# Interface mutations in a nanobody designed against a tRNA-splicing endonuclease

The nanobody covers a surface of the Pyrobaculum islandicum tRNA-splicing endonuclease made of strands, loops and a few helical residues. Nonpolar side chains lie among charged ones here, and the starting design meets them with its three CDR loops and part of its framework. All structures and effects described here are computed predictions, untested by experiment.

Target sequence: MKGVLKGLAVVVEDVEFARKLYKEGFYGRFLGYDKVRREEVDKISAPLILALYEALYLAERGKLKVVSKNGTEVLPEKLIELGREKIKNFDDIYKIYKYFRDLGYVVKSGLKFGALFSVYERGPGIDHAPMVVVFLEPDRGISATDITRGGRLSHSVKKTFTLATVSKQTGEVVLLGFSWAKL

Starting nanobody: DVQLVESGGGLVQAGGSLRLSCAASGFTGEDYLEYWGRQAPGKGREWVSFIFPDGNDAAYASSVKGRFTISRDNAKNTLYLQMNNLKPEDTALYYCAKIEFREFGFDTSWGQGTQVTVSS

Backbone model:
């Protein structure tokens, strides 16, 4: 089952495959829909739009065949090359994506929060609120603004605010979580 | 900021034609798609057609394939939908949207819509 690479996205036009991917992990976004609950998926006959990280993750696990517009297979190595060309810190960001996905979390875009990812245990519309994950570049320190932003966000919306980076020394994902505490 | 303004809707008899336009203001990159969706009264939204910037990668919902044609004029930054052989079932609010493929997700801009009413 295939998706067609278009810029930084992969389009899945096969309706049954699109539904399967979305049911399995809330991968992608159905064209023309804001939010789709799992029980509503069988009523939707629309293409599924996958972000580059989603498509790469699925392709590396043999769950998606990515093709060019001409039908030629695009291997994961080529998706990685595209990511490195177009996205600053791609390798570290993809390690963070995989970290959460491999633990069974649902990982969505954090764009509406000015963040890297929104991470859910079960999924959007099921969980009360996501964990909001912000990328910290490996060589960048944590500023007072980062801490204040984390505290403010965690308090106002009852979400966990998390800074995520990849250790230059170990290559491992490192998380620093913030939550509102009243002593 | 990207703004989308639809025009060209109206009342038409079954079998007739309309051409919808969606004018965009603002600059966009290369990594996006544009689409037409519609919403009939009392029904959910459905996609109609999408197109990518090079104009070669258009797709259509089965209900409109062969009757509707999506196109764009890159110089005018305008998206079109040519609707032929219109049926009463095509009656809906038609809206355009642009999905920009960002580094960390998708950024969607929506038009307000233009009404198409097809009388029998």

Numbering is sequential along each chain and follows no antibody scheme. Target residues are labelled as such, and all others belong to the nanobody. At the start, framework W47 and CDR2 F50 cover target L31 and P47, while CDR2 also reaches target K6 and K69. In CDR3, F101 rests on target A9, F104 on target I93 and L116, and F106 on target R29, I49, L50 and A51. Each trial is made from, and compared with, the parent sequence, meaning the best design so far.

## Trial 1: F to Y at position 50, T to W at position 108

With F to Y at position 50 in CDR2 and T to W at position 108 in CDR3, predicted binding is essentially unchanged. Y50 leaves target P47 and hydrogen-bonds to target K6 and E13. W108 replaces a hydrogen bond to target R29 with packing on target R29 and L31. Gains and losses may cancel, and neither mutation is kept.

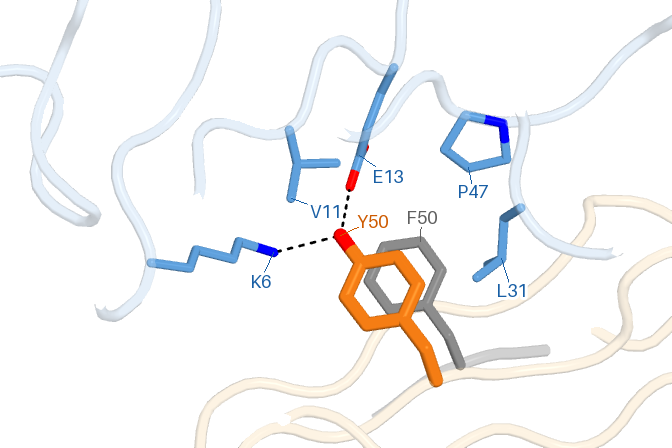
F to Y at position 50, with the old side chain gray, the new one orange, and target K6, V11, E13, L31 and P47 blue. Each close-up shows one of several predicted models, with close polar atoms joined by dashes; a bond that most other predictions lack is treated as absent in the text.

## Trial 2: F to Y at position 52, R to L at position 102

Pairing F to Y at position 52 in CDR2 with R to L at position 102 in CDR3 leaves the rank about level. Y52 stays against target K6 and trades packing on target V11 for a hydrogen bond to target E13. R102 lies against target L111, which leucine only grazes. The parent sequence stands.

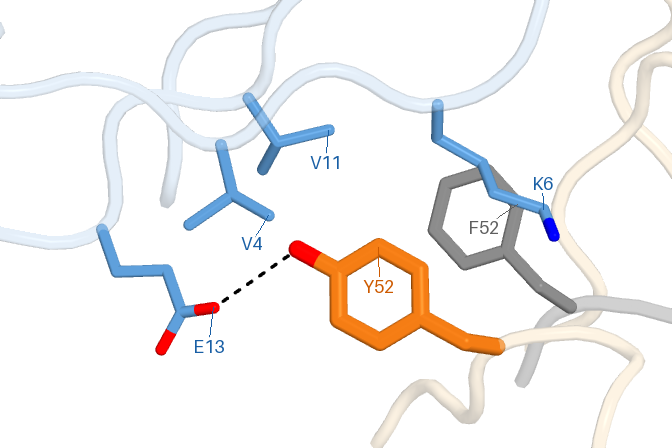
F to Y at position 52, beside target V4, K6, V11 and E13.

## Trial 3: G to S at position 105

G to S at position 105 in CDR3 is predicted to destabilize the complex and is dropped. Glycine scarcely meets target S109, whereas serine rests on target L111. Neighboring F104, however, loses its backbone hydrogen bond to target S109 and its contact with target I93. The loop may need glycine's small size or backbone freedom to seat that neighbor.

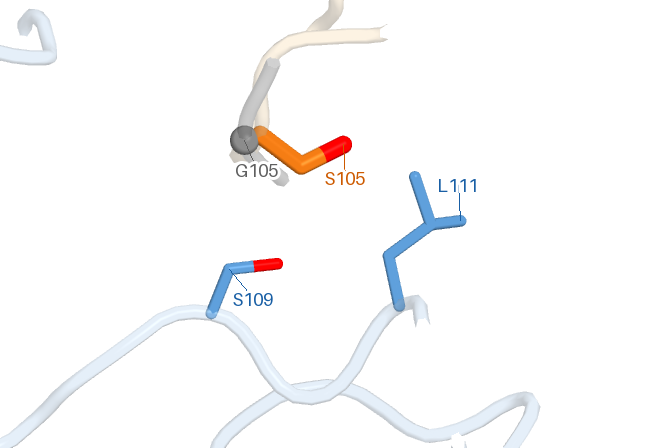
G to S at position 105, with target S109 and L111.

## Trial 4: F to Y at position 52

Alone, F to Y at position 52 ranks about even with the parent sequence and is not retained. The added hydroxyl again reaches target E13 as contact with target V11 is lost. The salt bridge to target K6 passes from D57 to D54, suggesting a rearrangement without net benefit.

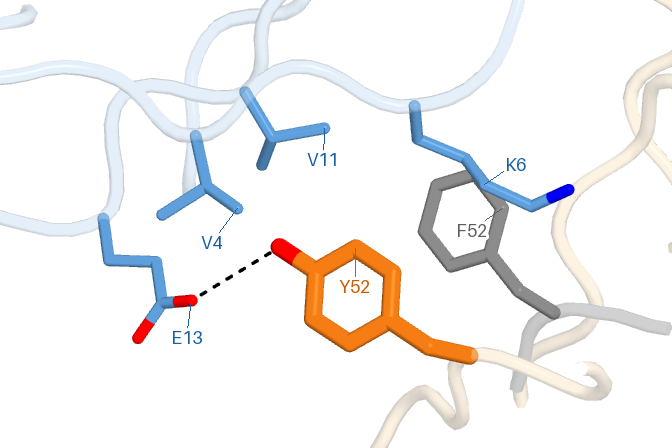
F to Y at position 52, near target K6, V11 and E13.

## Trial 5: I to L at position 99, E to P at position 103, F to M at position 104

The CDR3 combination of I to L at position 99, E to P at position 103 and F to M at position 104 is superior by the score and becomes the parent sequence. I99 only brushes target L31, while L99 settles against target I49. P103 preserves the contact with target I87 and may stiffen the loop. M104 lies on target Y53, in place of phenylalanine's contacts with target I93, L116 and S109. D57 also gains a salt bridge to target K69. The trial does not separate the mutations' contributions.

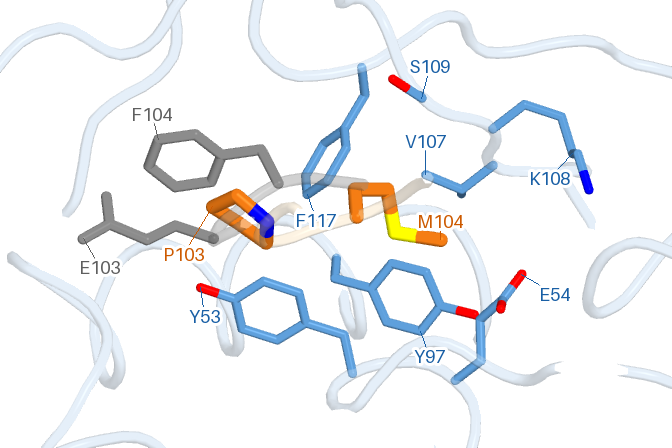
F to M at position 104 and E to P at position 103, with target residues including Y53, Y97, S109 and F117.

## Trial 6: M to F at position 104

Reverting M to F at position 104 leaves predicted binding about the same, so methionine stays. The ring exchanges packing on target Y53 for target I87, I93 and L116, and the backbone hydrogen-bonds to target Y53 and S109. Either side chain seems to fit, which points to position 99, 103 or both as the source of the preceding gain.

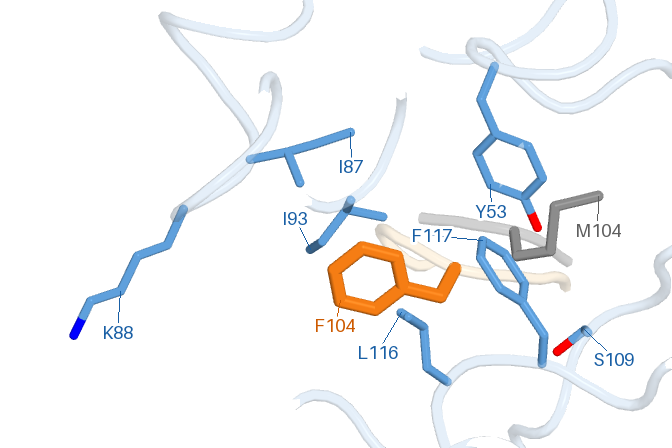
M to F at position 104, among target Y53, I87, I93, S109 and L116.

## Trial 7: D to W at position 31, R to W at position 102

The design with D to W at position 31 in CDR1 and R to W at position 102 ranks lower and is discarded. Both original residues make only glancing contact in the parent sequence. W31 covers target G7, L8 and K86, and W102 covers target L111, but F50 leaves target P47 and D57 loses its salt bridge to target K6. The added bulk may disturb the fit of CDR2.

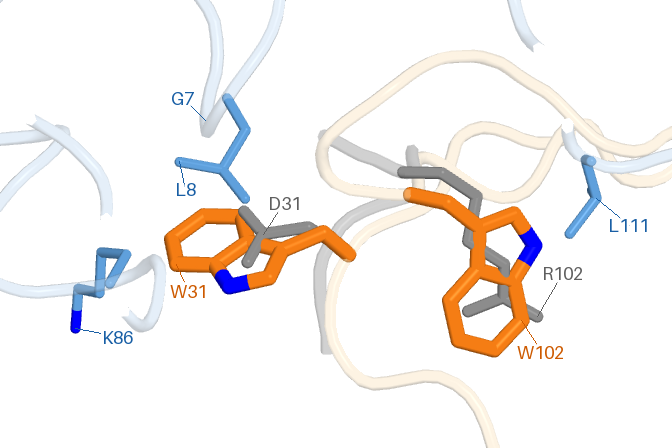
D to W at position 31 and R to W at position 102, with target G7, L8, K86 and L111.

## Trial 8: A to H at position 59

Predicted binding is slightly improved by A to H at position 59 in CDR2. Alanine hardly reaches target E13, whereas histidine lies against it and forms a hydrogen bond, as suits a longer polar side chain facing a carboxylate. D57 loses its contacts with target K69, which may limit the gain. H59 joins the parent sequence.

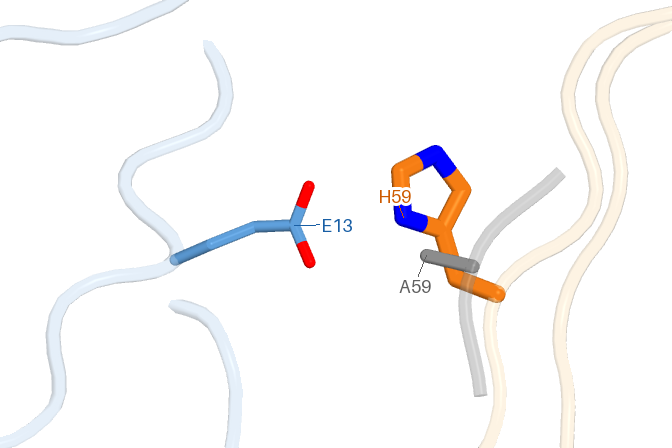
A to H at position 59, beside target E13.

## Trial 9: F to Y at position 52

With H59 present, F to Y at position 52 makes no appreciable difference to the rank and is not kept. Tyrosine adds packing on target V11 to that on target K6, but does not bond to target E13. H59 also loses its hydrogen bond to that glutamate, perhaps offsetting the extra packing.

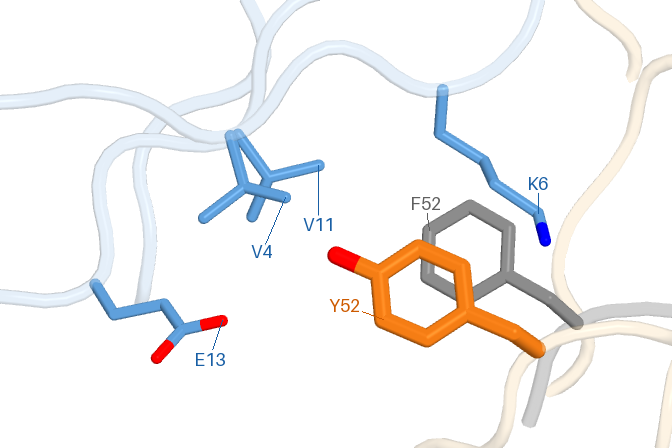
F to Y at position 52, with target V4, K6, V11 and E13.

## Trial 10: F to M at position 101

F to M at position 101 in CDR3 is inferior by the score, and phenylalanine remains. Methionine keeps the contact with target A9 and adds target L8. Elsewhere in the loop, L99, M104 and F106 lose packing on target I49, Y53 and R29, respectively. The rigid ring may therefore help position much of CDR3.

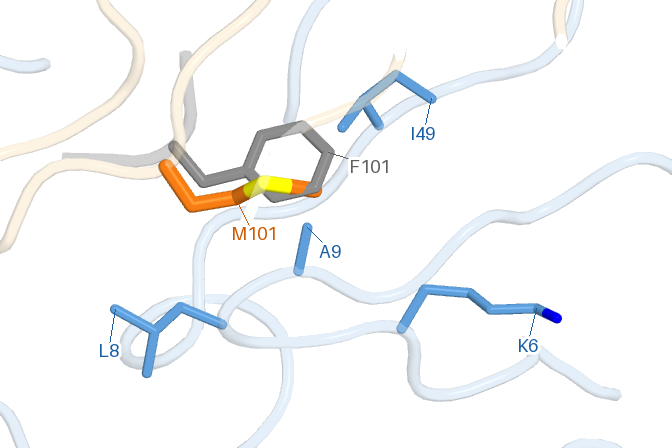
F to M at position 101, among target K6, L8, A9 and I49.

## Trial 11: P to L at position 103

Predicted binding is reduced by P to L at position 103, which is dropped. Leucine touches target Y53 as well as proline's partner, target I87. However, M104 loses its backbone hydrogen bond to target S109 and its packing on target L116, and L99 leaves target I49. Proline's restraint on the backbone plausibly matters more than added side-chain surface.

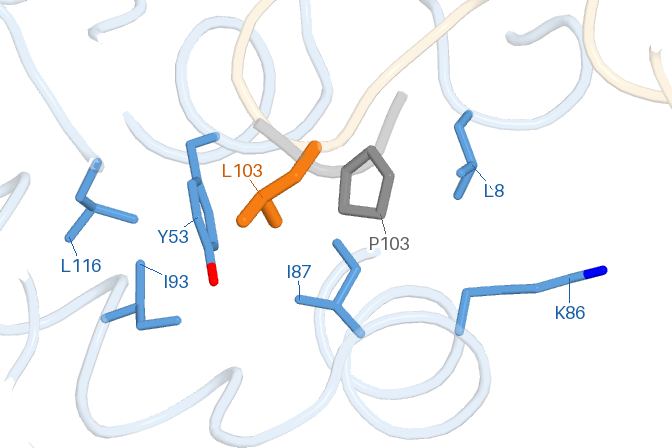
P to L at position 103, with target residues including Y53, I87, I93 and L116.

## Trial 12: F to Q at position 52

F to Q at position 52 is roughly neutral by the score and is not adopted. Glutamine lies along target K6 as phenylalanine does, while F50 picks up target K6 and V11. An aromatic ring appears dispensable at position 52.

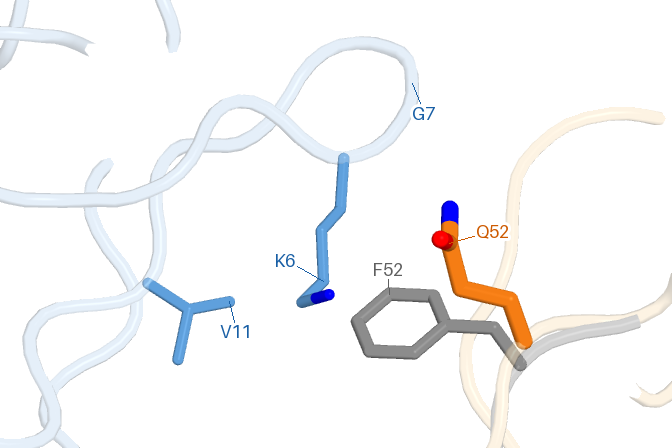
F to Q at position 52, near target K6, G7 and V11.

## Trial 13: H to A at position 59, M to F at position 104, F to L at position 106

Together, H to A at position 59, M to F at position 104 and F to L at position 106 rank lower, and none is retained. Alanine gives up target E13, and F104 lacks methionine's backbone hydrogen bond to target S109. L106 keeps target I49 and A51 but no longer reaches target R29 or L50. Since the position 104 mutation is neutral in trial 6, the lost histidine and the smaller residue at 106 are the likelier causes.

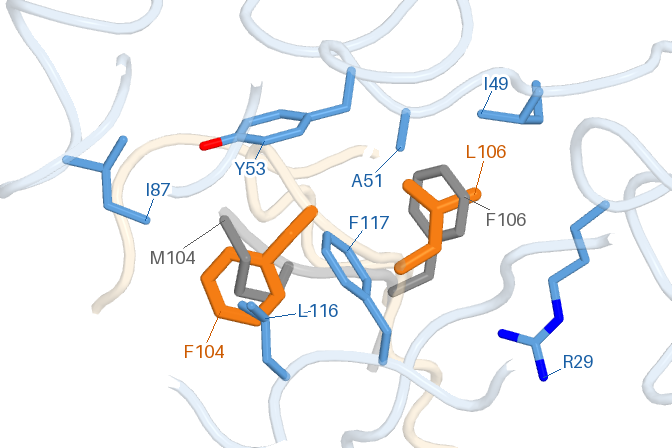
M to F at position 104 and F to L at position 106, with target residues including R29, I49, A51, Y53 and L116.

## Trial 14: F to Y at position 52, H to A at position 59, F to E at position 101

Combining F to Y at position 52, H to A at position 59 and F to E at position 101 is predicted to destabilize the complex greatly, so the parent sequence stands. Y52 adds target V11, and A59 loses the hydrogen bond to target E13. E101 shifts from target A9 to target L8, bonding to its backbone, while W47 loses target L31 and S45. The first two positions have little or slight effect when tested alone. The main suspect is thus E101, which puts a charge where a nonpolar ring sat.

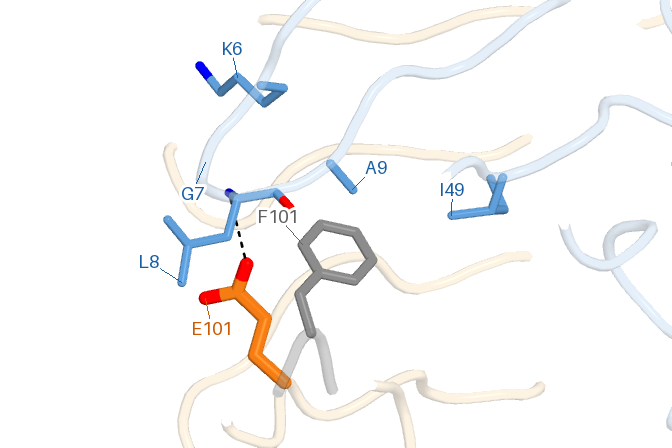
F to E at position 101, among target K6, G7, L8, A9 and I49.

## Trial 15: T to D at position 108

T to D at position 108 ranks slightly higher and is carried forward. Threonine's hydrogen bond to target R29 becomes a salt bridge, with no other contact changes. Pairing a carboxylate with the positive arginine is the likely explanation.

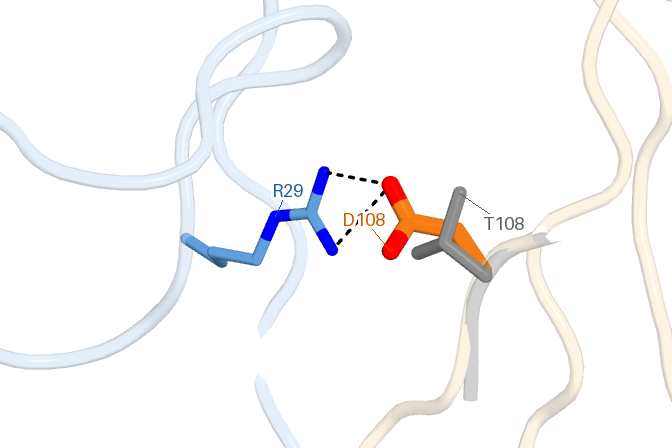
T to D at position 108, beside target R29.

## Trial 16: M to F at position 104

With D108 in place, M to F at position 104 leaves predicted binding effectively unchanged. The backbone hydrogen bonds to target Y53 and S109 persist. Methionine touches target Y53, I93, L116 and F117, of which the ring packs only on L116, so the exact packing pattern seems to matter little. M104 stays.

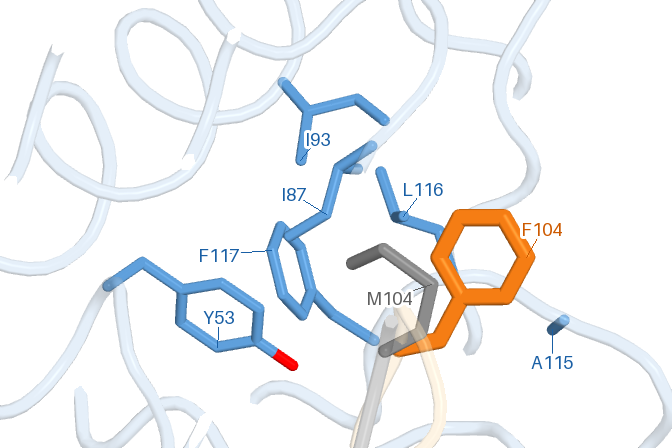
M to F at position 104, with target residues including Y53, I93, L116 and F117.

## Trial 17: F to Y at position 52, R to L at position 102

On this parent sequence, F to Y at position 52 with R to L at position 102 is slightly superior by the score, and both are kept. Y52 retains target K6 and adds a hydrogen bond to target E13. L102 largely relinquishes arginine's contact with target L111, and F101 gains target K6. The pair makes much the same direct contacts in trial 2 without benefit, so these do not explain the difference, and neither mutation can be credited alone.

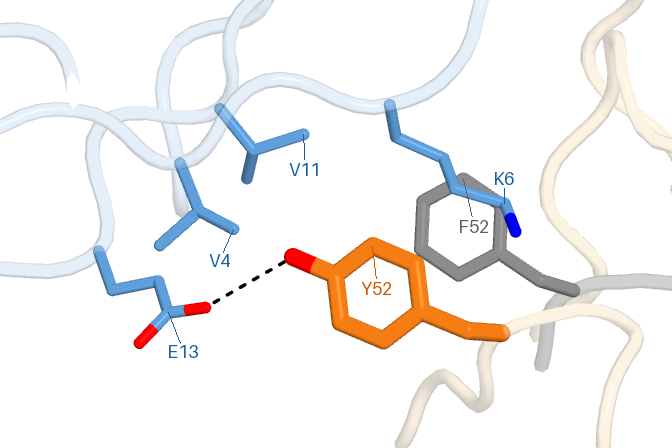
F to Y at position 52, alongside target V4, K6, V11 and E13.

## Trial 18: F to M at position 50

F to M at position 50 ranks about level and is not adopted. Methionine preserves the packing on target L31 and P47 and adds target E13. D54 gains a salt bridge to target K6, while D31 loses a hydrogen bond to the backbone of target L8. A flexible nonpolar side chain apparently serves as well as the ring.

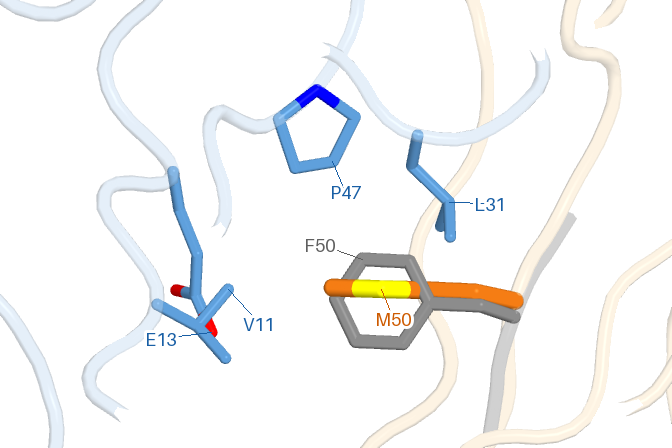
F to M at position 50, with target V11, E13, L31 and P47.

## The final design

The best design is that of trial 17, which ranks far higher than the start and has a confidently predicted interface. Its new residues are Y52, H59, L99, L102, P103, M104 and D108.

Final nanobody: DVQLVESGGGLVQAGGSLRLSCAASGFTGEDYLEYWGRQAPGKGREWVSFIYPDGNDAHYASSVKGRFTISRDNAKNTLYLQMNNLKPEDTALYYCAKLEFLPMGFDDSWGQGTQVTVSS

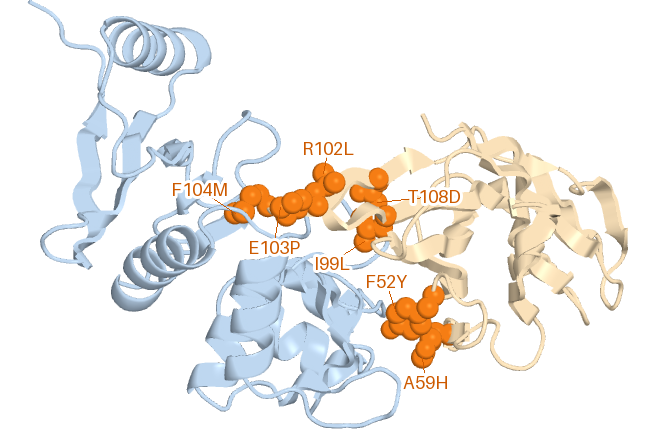
The final complex, with the target pale blue, the nanobody pale orange and side chains that differ from the start as orange spheres.

## What the target wants from a binder

The predictions favor a largely nonpolar CDR3 with a well-defined shape. L99 and F106 cover the area around target I49, F101 rests on target K6 and A9, and either methionine or phenylalanine at 104 sits near target Y53 and L116. P103 and G105 appear to hold the intervening backbone against target S109. Outside this loop, Y35, W47 and phenylalanine or methionine at 50 cover target L31 and its surroundings, although positions 35 and 47 are never varied.

Smaller predicted gains come from matching charged target residues, with histidine at 59 for target E13 and aspartate at 108 for target R29. Position 52 accepts phenylalanine, tyrosine or glutamine against target K6.

The predictions disfavor methionine at 101, leucine at 103 and serine at 105, each of which adds a local contact while neighbors lose theirs. Evidence from combined mutations also argues against glutamate at 101, leucine at 106 and paired tryptophans at 31 and 102.